# Substitutions in a helical minibinder against MmcQ

The binder covered a surface of MmcQ, a protein from Pseudomonadota, formed by two helical stretches and their neighbouring loops. Leucines and alanines made much of this surface nonpolar, with aspartate, glutamine and threonine side chains among and around them. All structures and outcomes described here were computed, and none was measured by experiment.

Target sequence: MDRQTLLDYVARRYLTVPEYPWRKHPDYAVLRHRGSGKWYAVLMDVSAAKLGLAGSANVPLANIKAAPDLVQLLRVQTGFLPAYHMNKTHWLSVRLDGSADAETVKALLDGSFALTQAV

Starting sequence of the 81-residue binder: RERERERERERERNEAEIIWKSGTAKILIYVLRVLRAESSSSSVSGSKKKEIKLLMKNLRRKLRKVKKEIAKIMEELKKLQ

Predicted complex (target, then binder):
């Protein structure tokens, strides 16, 4: 899964238009519900060093909300990390460099959108 | 009119629940596939294989439960149509 594929998916499926609220990080995006404004994903670009990974390159990430037991299950799988800068119980980081299973990422996005849509 | 709004809210809650439970099922299936491949690897110790197989048993149980929950909610949606 990569960043553009993720953006295409949420645009087609949820009609999400990404928002860029951070001036110091112009490529960081918030994906939110149109009505409630609740966040269901955050896109960012984080140095490998800050993630405890080898190399000097930035890693494109998505933070996605998920049930705590799914977070625990996935955080040790290839392409997934403990949430960067967000609550590590309810959020999970996904690498957008092709390493994460695309169908799993789509399922996570669907779940996050549904969880944050609830009244 | 009040009953119609309440039925619509209940339908929406049920639809959202099906989506996130279906996502959970897909993720469980994916992780089970990864663990099955790992448990078959000759480079993995026997004690590690036993640990993986116990985890797989627990995840299969969770998958069966989630599938039953989805089916139950789908029947409830039929009643709301």
């Amino acid at each position: 899964m990569d960043r553009q594929t993720l953006l295409d998916y949420v645009a087609r499926r949820y009609l999400t238009v990404p928002e860029y609220p951070w001036r110091k990080h112009p490529d960081y995006a918030v994906l939110r519900h149109r009505g409630s404004g609740k966040w269901y994903a955050v896109l960012m670009d984080v140095s490998a060093a800050k993630l405890g990974l080898a190399g000097s390159a930035n890693v494109p990430l998505a933070n996605i909300k998920a049930a705590p037991d799914l977070v625990q299950l996935l955080r040790v799988q290839t392409g997934f990390l403990p949430a960067y800068h967000m609550n590590k119980t309810h959020w999970l980081s996904v690498r957008l460099d092709g390493s994460a299973d695309a169908e799993t990422v789509k399922a996570l996005l669907d779940g996050s959108f549904a969880l944050t849509q609830a009244v | 009119r009040e009953r119609e709004r309440e039925r619509e809210r209940e339908r929406e809650r049920n639809e959202a629940e099906i989506i996130w439970k279906s996502g959970t099922a897909k993720i469980l299936i994916y992780v089970l596939r990864v663990l099955r491949a790992e448990s078959s690897s000759s480079s993995v110790s026997g004690s590690k294989k036993k640990e993986i197989k116990l985890l797989m048993k627990n995840l299969r149980r969770k998958l069966r439960k989630v599938k039953k929950e989805i089916a139950k909610i789908m029947e409830e949606l039929k009643k709301l149509q």

In the starting model, the binder's first helix lay across the target, with Ile27 against target Leu70, Leu74, Ala107 and Leu108. From the second helix, Leu59 met target Leu73. Each round was compared with the parent, the best design up to that point.

## Round 1: Lys62Glu

Carrying Lys62Glu, the binder was predicted to bind worse than the parent. Lys62, on the second helix, had grazed target Asp69, whereas glutamate made no steady contact. Placing a negative charge near that aspartate probably turned a weak attraction into repulsion.

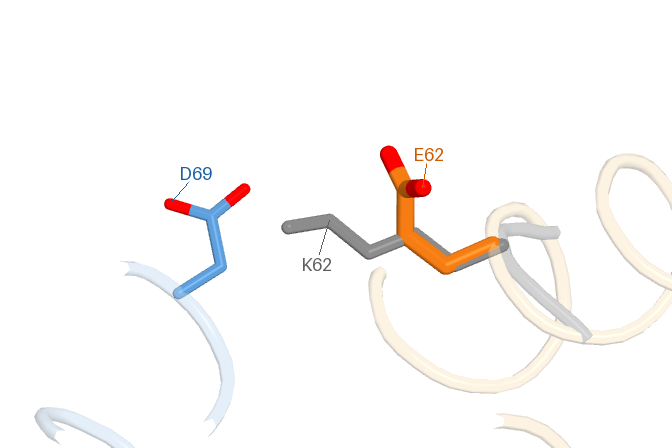
Lys62Glu beside target Asp69, with the old side chain in gray, the new one in orange and target residues in blue. Each close-up shows one of several predicted models, with close polar atoms joined by dashes; the text follows the consensus of the predictions, so the two can differ.

## Round 2: Ile19Pro + Ile27Leu + Val34Tyr

Ile19Pro + Ile27Leu + Val34Tyr greatly weakened predicted binding, leaving no reliable pose. In the parent, Ile19 had rested on target Asp110 and Ala114, Ile27 had sat among the leucines, and Val34 had brushed target Gln77. Proline may have disrupted the first helix, although the three effects could not be separated.

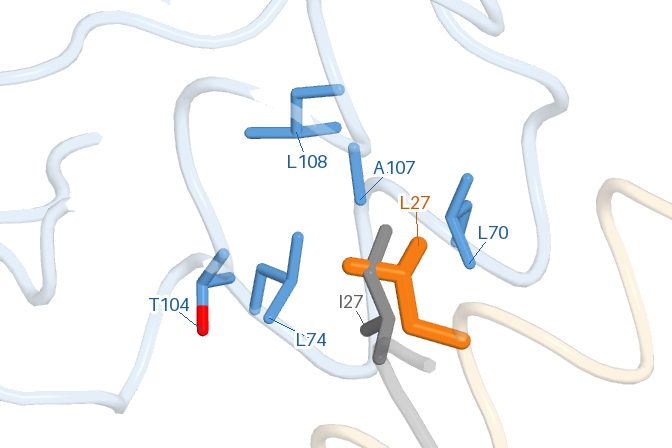
Ile27Leu with target Leu70, Leu74, Thr104, Ala107 and Leu108.

## Round 3: Ile19Tyr + Tyr30Phe + Val34Tyr

Evaluating Ile19Tyr + Tyr30Phe + Val34Tyr suggested much poorer binding, again without a dependable model of the complex. Binder Tyr30 had lain against target Asp101 and Thr104, polar neighbours that may suit its hydroxyl. Either the loss of that group or the bulk added at positions 19 and 34 could have been responsible.

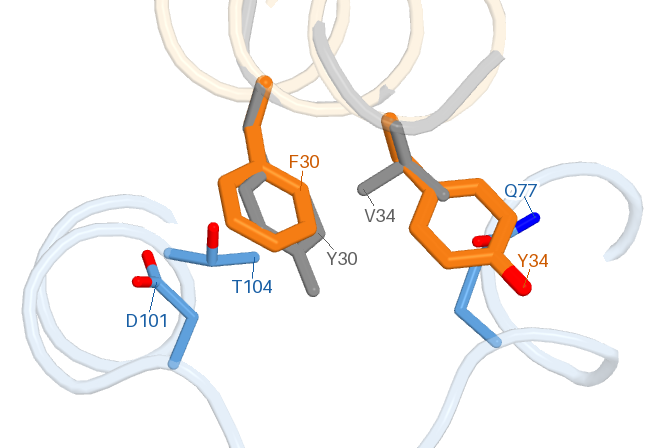
Tyr30Phe and Val34Tyr laid onto the parent's pose, near target Gln77, Asp101 and Thr104.

## Round 4: Met74Leu

With Met74Leu, the binder was expected to bind about as well as the parent. Neither side chain at this second-helix position made steady contact with the target, consistent with a neutral exchange. The starting design remained the parent.

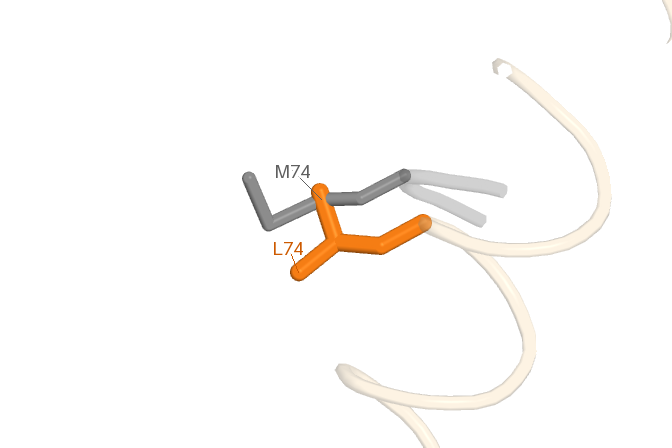
Met74Leu, with no target residue close enough to be drawn.

## Round 5: Tyr30Leu + Leu59His + Lys62Glu

Tyr30Leu + Leu59His + Lys62Glu sharply reduced predicted binding, and the binder could not be placed with confidence. The variant removed the ring beside target Asp101 and Thr104, made the partner of target Leu73 more polar, and repeated the charge reversal near Asp69. Only the reversal had been tested alone, with a milder loss, so the other two probably added to the damage.

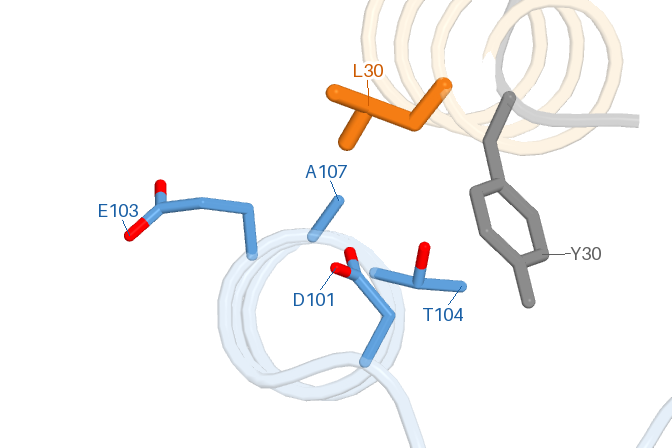
Tyr30Leu with target Asp101, Glu103, Thr104 and Ala107.

## Round 6: Trp20Tyr + Leu35Asn + Ser40Ala

Modelling Trp20Tyr + Leu35Asn + Ser40Ala suggested better binding, and this variant became the parent. Trp20 had packed against target Leu115, while tyrosine reached Gly111 as well, perhaps because its smaller ring settled closer to the helix where glycine left room. Binder Asn35 gained a faint contact with target Gln77, position 40 stayed clear of the target, and Thr24 lost its contact with target Leu70. No single substitution could be credited.

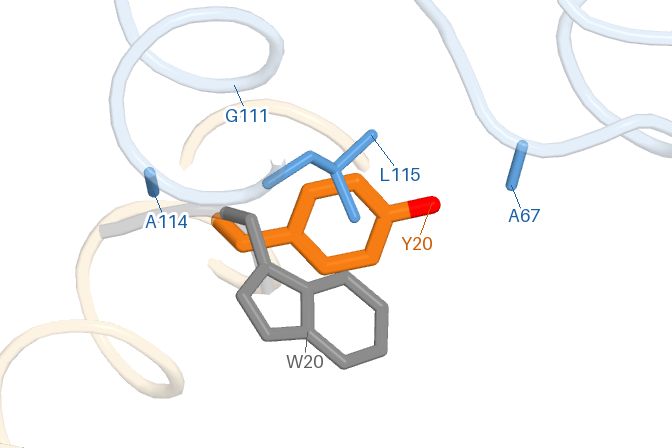
Trp20Tyr with target Ala67, Gly111, Ala114 and Leu115.

## Round 7: Ala16Val + Tyr30Phe + Ser43Lys

Carrying Ala16Val + Tyr30Phe + Ser43Lys, the binder was predicted to bind far worse than the parent and had no trustworthy pose. Binder Ala16 had only skimmed target Ala114 and Gln117, and Ser43, in a loop, had made no steady contact. The recurrence of Tyr30Phe cast suspicion on the missing hydroxyl without isolating it.

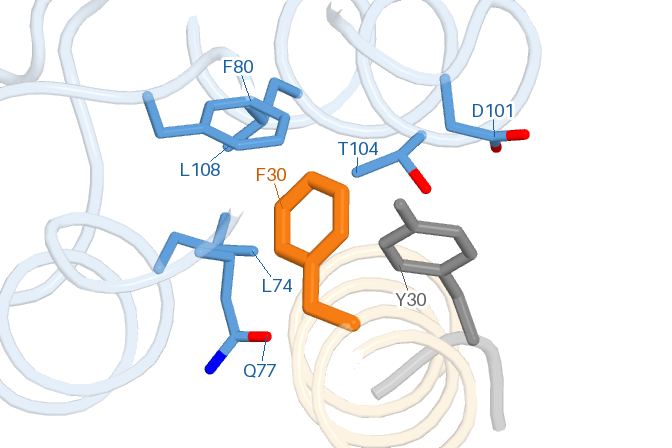
Tyr30Phe laid onto the parent's pose, near target Leu74, Asp101 and Thr104.

## Round 8: Lys26Thr + Ile27Gln + Tyr30Phe

Lys26Thr + Ile27Gln + Tyr30Phe severely weakened computed binding, and no convincing complex emerged. Besides losing the tyrosine hydroxyl, the binder gave up the long lysine that had rested on target Ala107. Glutamine at position 27 also brought an amide to the leucine patch, where burial without hydrogen-bond partners would probably be costly.

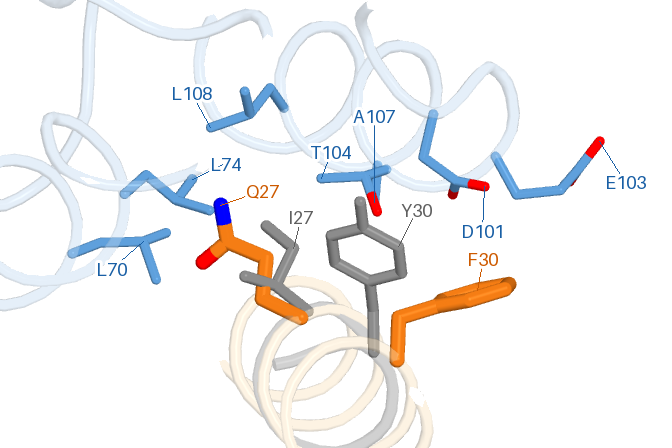
Ile27Gln and Tyr30Phe laid onto the parent's pose, near target Leu70, Leu74, Asp101, Thr104 and Leu108.

## Round 9: Ile19Leu + Val34Gly + Leu59Pro

Assessing Ile19Leu + Val34Gly + Leu59Pro suggested much poorer binding, with the binder's placement left uncertain. The original residues had touched target Asp110, Gln77 (lightly) and Leu73, respectively. Glycine and proline both tend to destabilize helices, and each helix received one, so the loss may have reflected the binder's fold as much as its contacts.

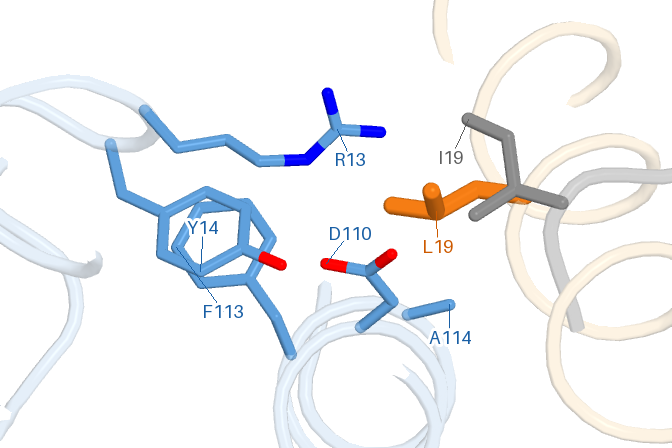
Ile19Leu with target Asp110, Phe113 and Ala114.

## Round 10: Lys26Glu

With Lys26Glu alone, the binder was expected to bind far worse than the parent, and no reliable pose remained. Lysine had packed against target Ala107, which is flanked on its helix by Glu103 and Asp110. Glutamate offered a shorter hydrocarbon stem and a negative charge, either of which may have been unsuitable there.

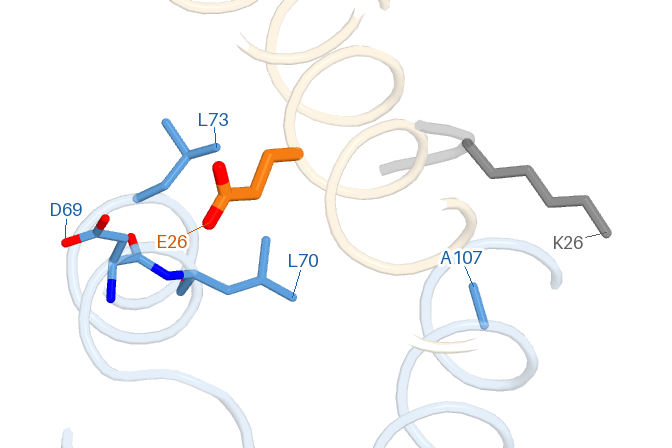
Lys26Glu laid onto the parent's pose, with target Asp69, Leu70, Leu73 and Ala107.

## Round 11: Tyr20Trp + Leu28Ile + Tyr30His

Tyr20Trp + Leu28Ile + Tyr30His weakened predicted binding. The restored tryptophan kept target Gly111 and Leu115 and added Ala67, while position 28 still only grazed target Leu73. Histidine held on to target Asp101 but not Thor104's side of the site, and binder Val31 lost Leu73. These losses may have outweighed the wider reach of tryptophan.

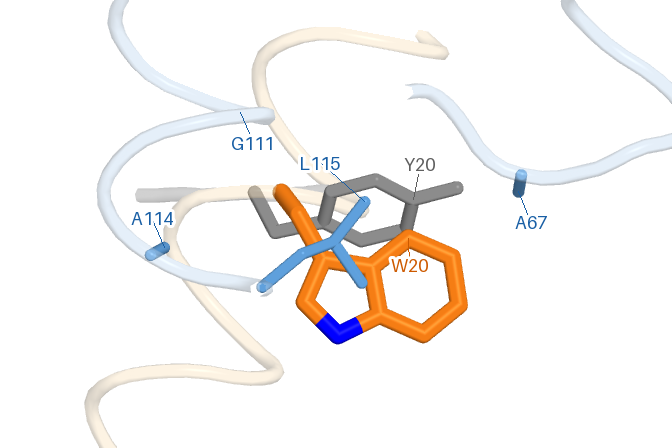
Tyr20Trp with target Ala67, Gly111, Ala114 and Leu115.

## Round 12: Gly23Ala

Modelling Gly23Ala suggested better binding, and the substitution was carried forward. Glycine had scarcely reached target Ala107, whereas alanine packed against it. Binder Thr24 regained target Leu70 and Tyr30 gained Leu74, although Val31 lost Leu73. The added methyl group probably filled a small gap and may also have steadied the first helix.

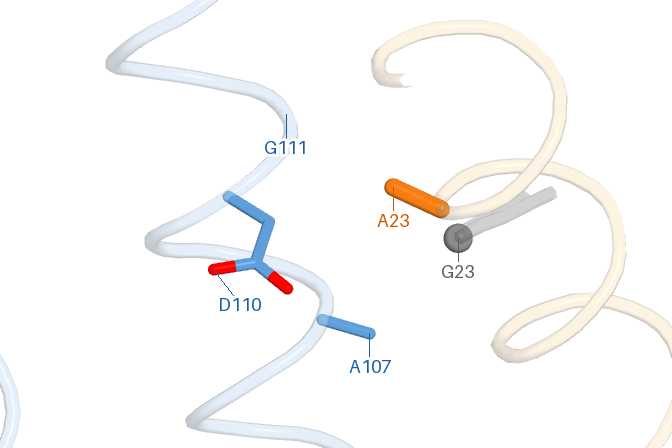
Gly23Ala with target Ala107, Asp110 and Gly111.

## Round 13: Tyr20Leu + Tyr30Asn + Val34Tyr

Carrying Tyr20Leu + Tyr30Asn + Val34Tyr, the binder was predicted to bind worse than the parent. Leucine preserved the contacts with target Gly111 and Leu115, and Tyr34 brushed target Thr78 instead of Gln77. Asn30 hydrogen-bonded to target Thr104 but gave up the ring's packing against Leu74, Asp101 and Thr104. Binder Thr24 also lost target Leu70, and Lys62 lost the salt bridge it had by then formed with Asp69. The new hydrogen bond apparently did not compensate.

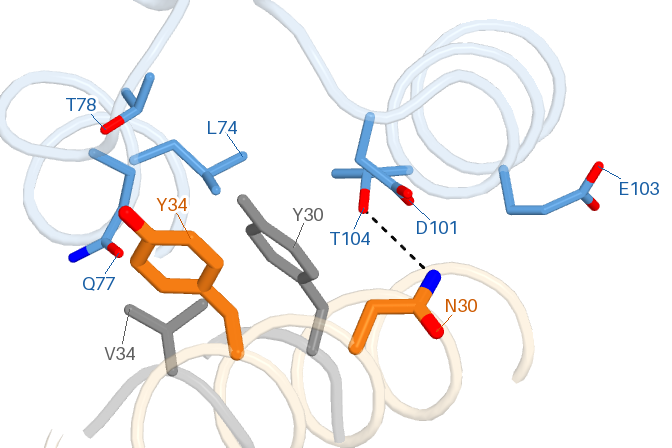
Tyr30Asn and Val34Tyr with target Leu74, Gln77, Thr78, Asp101 and Thr104.

## Round 14: Ala16Thr

Ala16Thr greatly weakened predicted binding and left the pose unresolved. Binder Ala16 had made only marginal contact with target Ala114 and Gln117, which did not explain so large an effect. A hydroxyl may have been poorly accommodated beside the target's alanine.

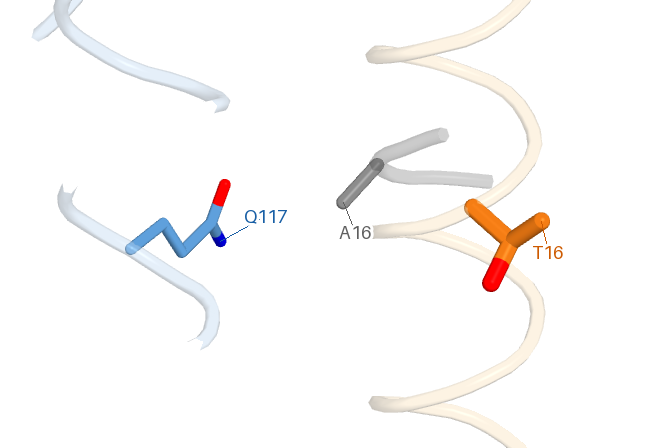
Ala16Thr laid onto the parent's pose, near target Gln117.

## Round 15: Ala23Arg + Tyr30Lys + Val34Asn

Evaluating Ala23Arg + Tyr30Lys + Val34Asn suggested poorer binding. Arg23 extended beyond target Ala107 to Asp110 and Gly111. Lys30 formed a salt bridge with target Asp101 but lost Leu74 and Thr104, and Asn34 grazed Asp101. Elsewhere, binder Val31 and Asn35 engaged target Gln77 and Lys62 met Leu73, while Ile19 and Thr24 lost their packing. The new interactions seemingly could not replace the close fit of the parent.

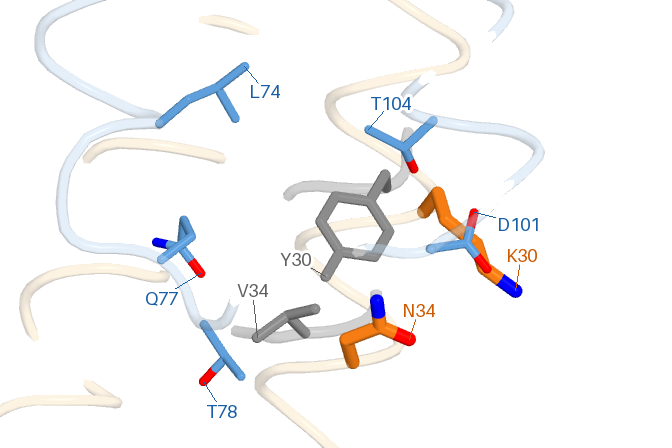
Tyr30Lys and Val34Asn with target Leu74, Gln77, Thr78, Asp101 and Thr104.

## Round 16: Arg1Ser + Ala16Val + Lys78Ala

With Arg1Ser + Ala16Val + Lys78Ala, the binder was expected to bind better than the parent, which it replaced. Binder positions 1 and 78 made no steady target contact before or after, but Val16 packed against target Ala114. Binder Tyr20 gained Ala114 as Ile19 lost it, and Ala23 gained target Asp110.

Valine was the likeliest contributor, though it was not isolated. It resembles threonine in shape, so the contrast with round 14 pointed to a preference for a nonpolar group. The loss in round 7 then probably arose from the accompanying substitutions or the different parent.

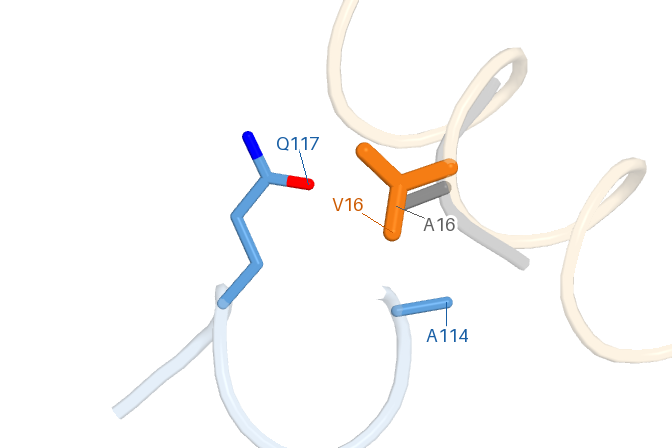
Ala16Val with target Ala114 and Gln117.

## Round 17: Tyr30Pro

Tyr30Pro sharply reduced predicted binding. The pose shifted, with proline touching target Glu103 and Thr104 but no longer Leu74 or Asp101. Binder Val34 reached target Asp101, Asn35 hydrogen-bonded to Gln77 and Tyr20 met Ala67, but Val16 lost Ala114 and Tyr20 lost both Gly111 and Ala114. Removing the ring and straining the helix probably unseated contacts several turns away.

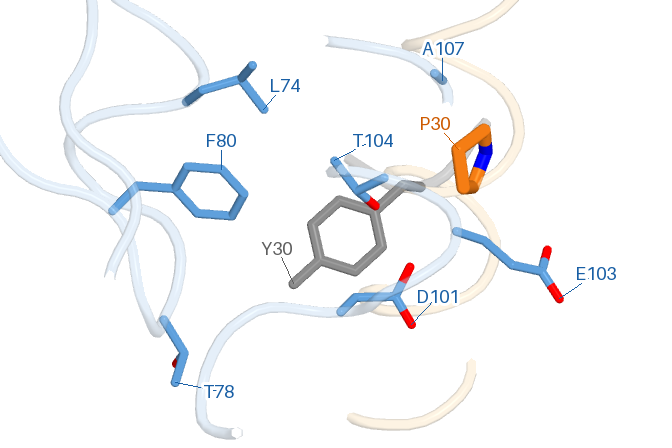
Tyr30Pro with target Leu74, Asp101, Glu103 and Thr104.

## The final design

The best design came from round 16 and carried Arg1Ser + Ala16Val + Trp20Tyr + Gly23Ala + Leu35Asn + Ser40Ala + Lys78Ala. It was predicted to bind far better than the starting design, with a confidently modelled interface.

Final sequence: SERERERERERERNEVEIIYKSATAKILIYVLRVNRAESASSSVSGSKKKEIKLLMKNLRRKLRKVKKEIAKIMEELAKLQ

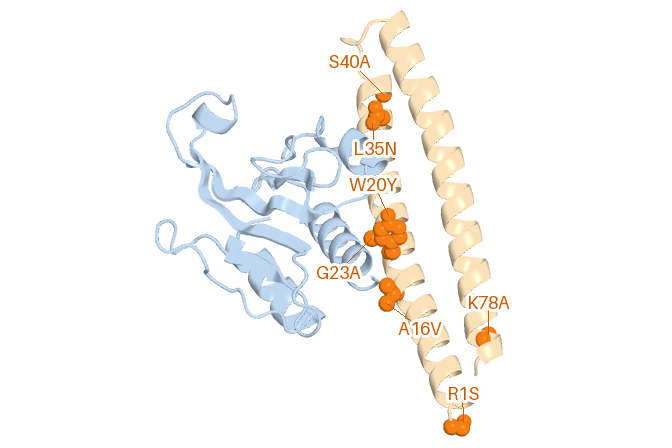
The final complex, with the target in pale blue, the binder in pale orange and side chains that differ from the start as orange spheres.

## What MmcQ wants from a binder

The predictions favored an intact first helix presenting a closely fitted, largely nonpolar face. At its centre, binder Ile27 covered target Leu70, Leu74, Ala107 and Leu108, with Thr24 alongside on Leu70 and the small Ala23 on Ala107 and Asp110. Toward one end, the favored arrangement placed Val16 on target Ala114, Ile19 on Asp110 and Tyr20 across Gly111, Ala114 and Leu115.

At the other end, binder Tyr30 spanned the nonpolar Leu74 and the polar Asp101 and Thr104 of the target. Every variant that replaced it fared worse, even with a new hydrogen bond or salt bridge, although only proline was tested alone. The models also favored lysine at binder position 26, over target Ala107, and at 62, paired with target Asp69, while Leu59 supplied a nonpolar partner for target Leu73.

The clearest things to avoid, according to the predictions, were glutamate at binder positions 26 and 62, threonine at 16, glycine at 23 and proline at 30. Prolines elsewhere in the helices and a polar side chain at 27 also appeared unfavorable, but only in combination with other substitutions.